# Substitutions in a minibinder against NusG

The target is the transcription termination/antitermination protein NusG from Rhodobacterales.

Target sequence: MLNWYLVQLKPNGHRLAKANLERQGFKTFLPLQNVTKRSAHKFVDRNVPLFPGYMFVELDTSQNAWRKVNSTLGVARIVSLGGTPTPVPSAIVNEFISRCDDGGVLRPIQGLEVGQDVQVLRGPFADFVAKVEEISPDQRVWILIDLLGQSSRISVAEDAIALAS

Starting binder: MKKKEEEEEEEEEDIKTIEKILRFMAPLVLRALKELGNPEDAAKLEKLLKKAKKNPSARSVKLFMRLFERFLRKLRKKQKKKKKKKK

Structure prediction before any mutation:
Amino acid sequence: MLNWYLVQLKPNGHRLAKANLERQGFKTFLPLQNVTKRSAHKFVDRNVPLFPGYMFVELDTSQNAWRKVNSTLGVARIVSLGGTPTPVPSAIVNEFISRCDDGGVLRPIQGLEVGQDVQVLRGPFADFVAKVEEISPDQRVWILIDLLGQSSRISVAEDAIALAS
Amino acid sequence: MKKKEEEEEEEEEDIKTIEKILRFMAPLVLRALKELGNPEDAAKLEKLLKKAKKNPSARSVKLFMRLFERFLRKLRKKQKKKKKKKK
């Protein structure tokens, strides 16, 4: 019976682990995040692990498959709550995969992006225009608001802001 | 002796990581549940997120995973019905 599992990786082992697990015939999912950095006179894109130190592997819970995964170069161990490998329901993993491109890179949230100007709709900063700094998965957005010539980083609910025209 | 303490520390890190993964995915599911008119399910998911963040445990994240899976199945079922109506 095949199930998805989470594995802990050795330091900087995500590429090695993914290659070696797939070479052995295991299906893997390593979610990545694109990070764009301006360097001198061009943009440099990088794909970095979204959850550093962890990735997903589909495997049978047989002792043979378990041992193969645990002995794979780049893999530290299968995540085991209460002493046994803990399956992650395939519906959860497949939904996550659907939010990524073919290379496992997470697609941006539609319509809201880092660097955009937003208007705060309520709270002590209502009507302020702020810049999106970070978009959190828990429906929170970190914004930079200019107050008296200084930028302050605050967290607001996603429904408390709107894109500014 | 120290092996037991190391296993407990590893499990705590794993529980926190699983909670982070589920919390990362939760906004997408919450938005979809609210859009499809399932406010009771959205409220249950929000309650579980708060509980798991406050006191993460093996039991709470496993319960969270089961309920999260149930919500995803409901959303996929409703999406299939929409595709059939559009045809």

All structures and binding effects described here were predicted by computation, and none was measured.

## Both binder helices and the target's strands

The first variant combined T17->F and L72->K, and its predicted affinity fell far below that of the starting design. Binder T17, in helix 1, had rested against target Y54, while L72, in helix 3, had lain against A91, I92 and E95 of a target helix. The variant could not be placed reliably on the target. A bulky ring at 17 or a charge at 72 may have disrupted the fit, but the two were not separated.

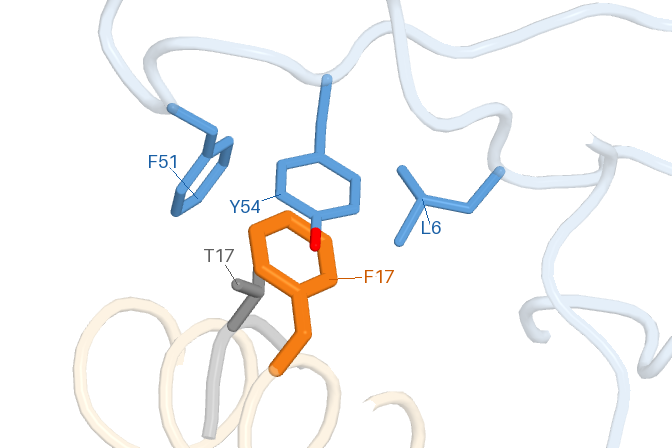
T17->F near target L6, F51 and Y54, with the old side chain in gray, the new one in orange and target residues in blue. Here and below, any dashes link polar atoms that lie close in one sampled model; the discussion ignores those that don't recur across predictions.

For L30->V with E69->L, the model gave greatly impaired binding. Binder position 30 made no lasting contact with either side chain, and L69 met target P89 just as E69 had. Further off, binder E10 lost its salt bridge to target R77, and binder D14 traded its hydrogen bond with target Y54 for one to the S80 backbone. The local contacts did not explain so large a drop.

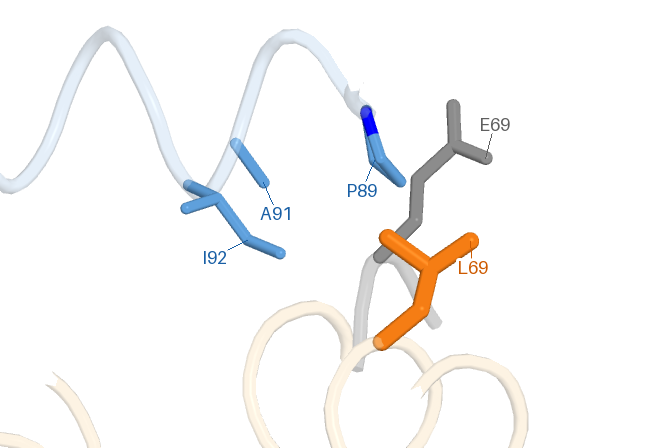
E69->L beside target P89, A91 and I92.

Swapping in E13->L and R31->A left a much weaker predicted binder. In helix 1, E13 had only grazed target Q8 and Y54, and R31 had grazed target I109. Neither replacement kept a stable contact, the binder shifted, and its P27 left target Q139. Charged residues at the rim may help to position a helix even when they touch little.

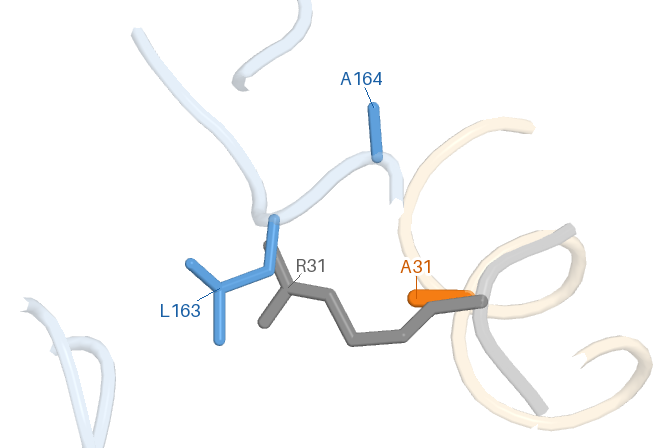
R31->A with target L163 and A164, the old binder superimposed on the new pose.

Following E10->Y and E11->I, the complex showed impaired binding in the model. Binder Y10 still lay against target R77 but, being uncharged, could not keep the salt bridge. Binder I11 lost both the contact with target L81 and the hydrogen bond to the G82 backbone. This end of the site appeared to suit polar partners.

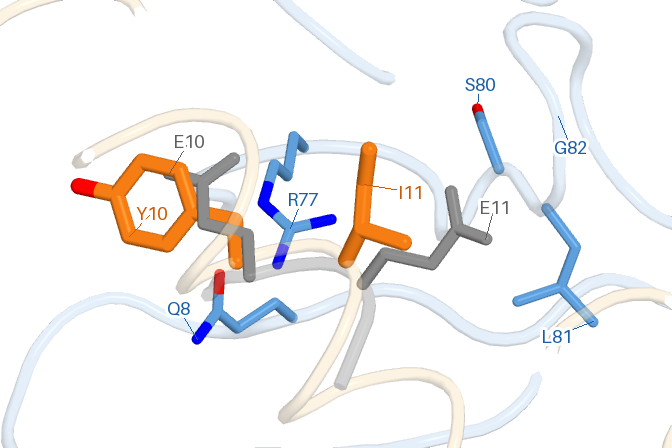
E10->Y and E11->I near target Q8, R77, S80, L81 and G82.

With T17->I and E35->R, predicted affinity improved. Binder T17 had reached only target Y54, whereas I17 also met L6 and V79. Isoleucine is branched like threonine but wholly nonpolar, and it plausibly filled this patch without the bulk of phenylalanine. Binder E13 also gained a hydrogen bond to target Q8 and a salt bridge to R77. Position 35 made no persistent contact before or after, although its share was not isolated. Both substitutions were carried forward, and this variant became the incumbent.

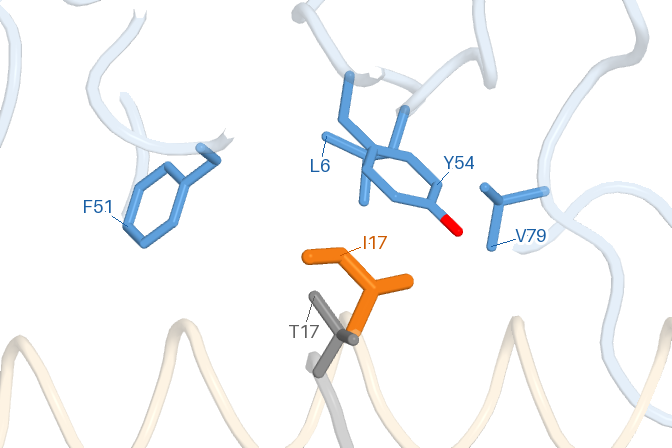
T17->I among target L6, F51, Y54 and V79.

## The target's loops and hydrophobic center

The model reported severely impaired binding for E11->P with E69->L. Binder P11 gave up the hydrogen bond to the target G82 backbone and only brushed S80, and proline can also distort a helix. L69 again stayed against target P89, while binder L72 lost touch with target I92. Both variants carrying L69 had fared very poorly, though each had a second substitution.

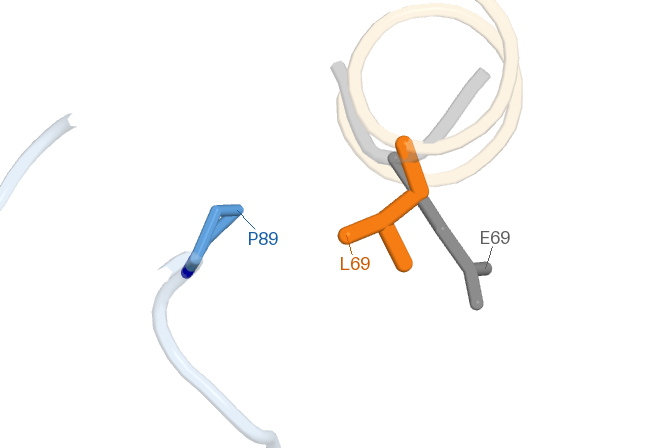
E69->L beside target P89, the old binder superimposed on the new pose.

Introducing L30->F and A58->K made the binder weaker than the incumbent in the prediction. Position 30 remained away from the target, and K58, in helix 3, touched target L81 as alanine had. The contacts offered no clear cause. A charge beside that leucine may have been unwelcome, or L30 may have mattered to the binder's own fold.

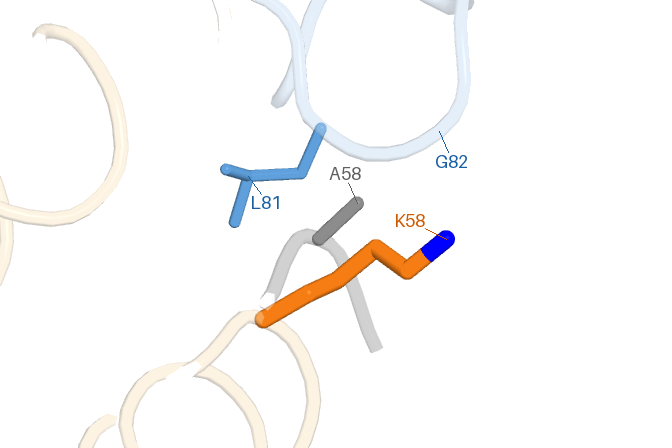
A58->K next to target L81 and G82.

After M25->L and K85->A, the complex showed improved computed binding. Binder L25 kept methionine's partners, target I92, E95 and F96, and position 85 in the binder's tail had no regular partner in either form. Binder I17 lost its contact with target L6, so the contacts did not account for the gain. The less flexible leucine may have paid a smaller price for settling into the same place. Both substitutions joined the incumbent.

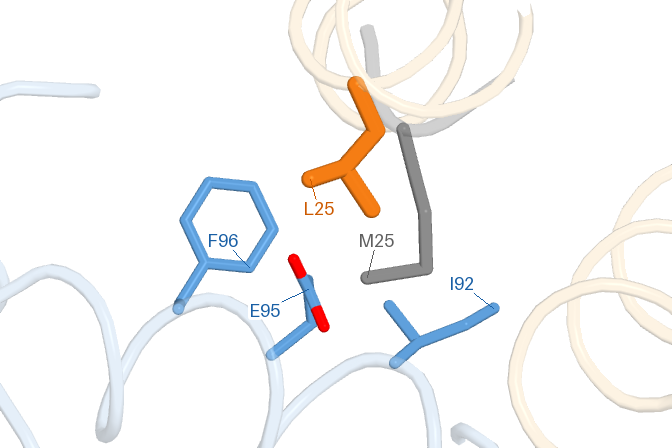
M25->L against target I92, E95 and F96.

Predicted affinity was roughly retained with E13->Q and I21->L. Binder Q13 preserved the hydrogen bond to target Q8 but lost the salt bridge to R77. L21 occupied the same pocket as isoleucine, formed by target L6, F51, F56 and F96, which seemed to accept either aliphatic shape. The incumbent stayed.

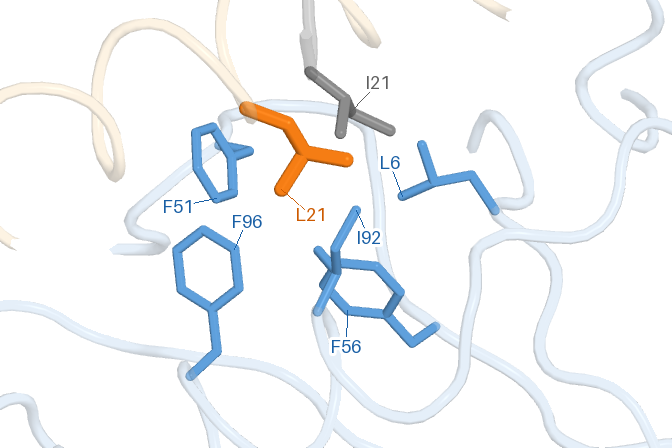
I21->L among target L6, F51, F56, I92 and F96.

For A58->P with R73->K, modelled binding was essentially unaltered. Binder P58 still touched target L81, which gained a contact from binder V61 and a backbone hydrogen bond from binder K62. Position 58 lies near the start of helix 3, where proline is more easily accommodated. K73, like arginine, only skimmed target A91. Neither substitution was kept.

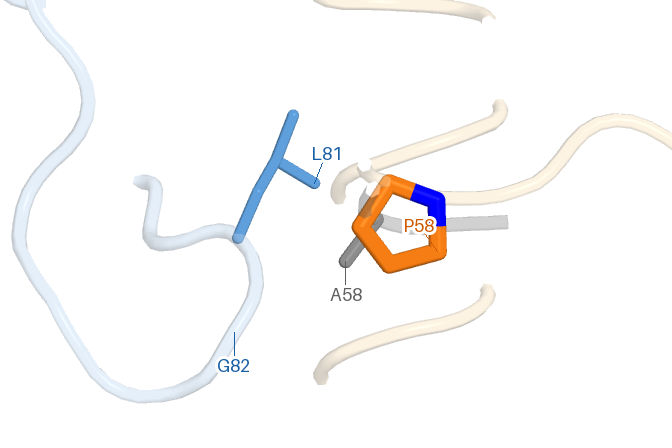
A58->P next to target L81 and G82.

## The target's helix and the flanking surfaces

Swapping in E69->F and L72->F gave a far weaker predicted binder. Binder F69 reached target I92 as well as P89, and F72 kept leucine's partners, target A91, I92 and E95. However, binder M65 lost its hold on target I92. Neighboring aromatic rings may have crowded this helix-to-helix junction, so the added contact need not have meant a better fit.

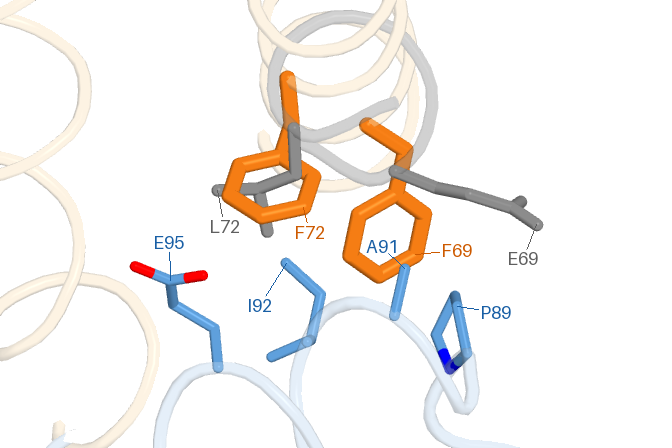
E69->F and L72->F facing target P89, A91, I92 and E95.

Following D14->H and E69->D, computed binding was about unchanged. Binder H14 lost aspartate's salt bridge to target R77 but lay against that residue, kept the contacts with V79 and the S80 backbone, and added a hydrogen bond to Q8. Binder E13 also lost its salt bridge to R77. The new contacts may have offset these losses, while D69 simply kept touching target P89. The incumbent was retained.

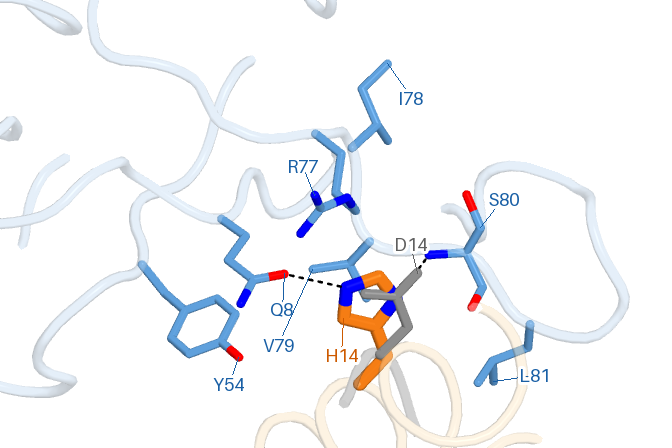
D14->H near target Q8, Y54, R77, V79 and S80.

With I18->K and R73->F, predicted affinity diminished sharply. Binder I18 had nestled against target V79 and L81, and lysine abandoned both to form a hydrogen bond with target T86. Binder I17 lost V79 too, though it regained L6. F73 lacked even arginine's glancing contact with target S90 and A91. Giving up hydrophobic packing at 18 was the likelier cause, although it was not tested alone.

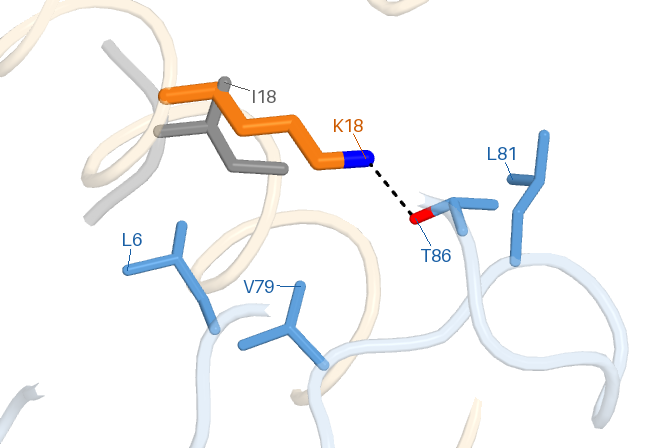
I18->K near target L6, V79, L81 and T86.

The model returned nearly unaltered binding for L28->D with K62->M. Binder L28 had leaned on target R99 and Q139, whereas D28 formed a salt bridge with R99 and let go of Q139. M62 touched target L81 as lysine had, and binder L25 lost target I92. The new charge pair may only have repaid the lost packing, and the variant was not adopted.

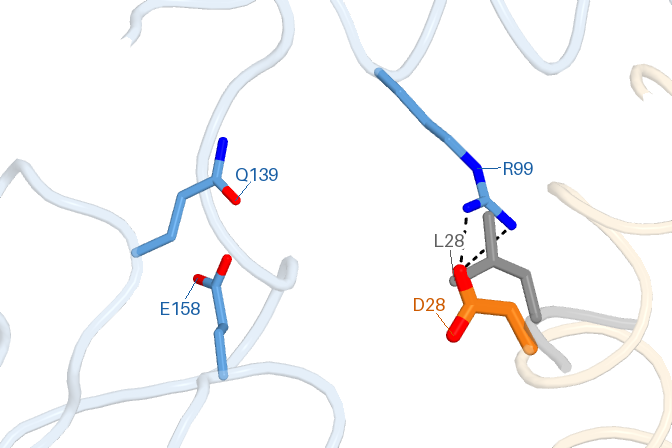
L28->D near target R99, Q139 and E158.

Introducing A32->D and E69->A yielded a stronger predicted binder. A32 had been out of contact, but D32 formed a salt bridge with target R99. Binder L28 moved from target R99 and Q139 to I109, and binder V29 reached target E95. The small A69 met target I92 as well as P89, perhaps letting the helices sit closely. Either substitution could have supplied the gain, and both were kept.

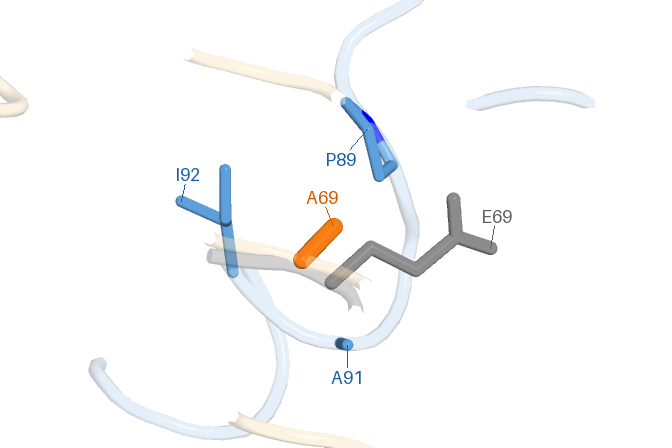
E69->A beside target P89, A91 and I92, the old binder superimposed on the new pose.

## The interface as a whole

The best design carried T17->I, M25->L, A32->D, E35->R, E69->A and K85->A, and was predicted to bind far better than the start. In its confidently modelled complex, binder R35 also touched target L112 and formed a salt bridge with E158, contacts not seen when it was introduced.

Final binder: MKKKEEEEEEEEEDIKIIEKILRFLAPLVLRDLKRLGNPEDAAKLEKLLKKAKKNPSARSVKLFMRLFARFLRKLRKKQKKKKKAKK

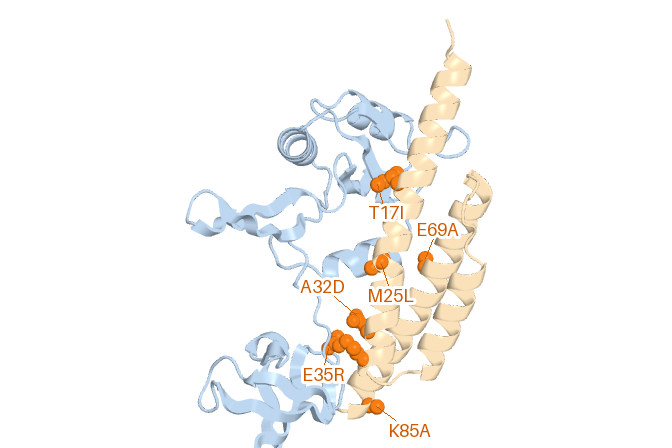
The whole final complex, with the target in pale blue, the binder in pale orange and side chains that differ from the start as orange spheres.

The predictions favored a hydrophobic stripe along binder helix 1. Aliphatic side chains at 17, 18, 21 and 25, together with F24, covered the target surface running from Y54, V79 and L81 through F51 and F56 to I92 and F96. On helix 3, binder M65, F68, A69 and L72 surrounded target I92, with alanine at 69 and leucine at 72 in the best-performing design.

At the edges, the predictions favored polar partners: binder E10 for target R77, E11 for the target G82 backbone, hydrogen-bonding residues at 13 and 14, and an acid at 32 for target R99.

Since substitutions came in pairs, the warnings are tentative. The predictions disfavored phenylalanine at binder position 17, lysine at 18 or 58, leucine or phenylalanine at 69, and lysine or phenylalanine at 72. They also disfavored replacing L30 or stripping the polar side chains from 10, 11, 13 and 31.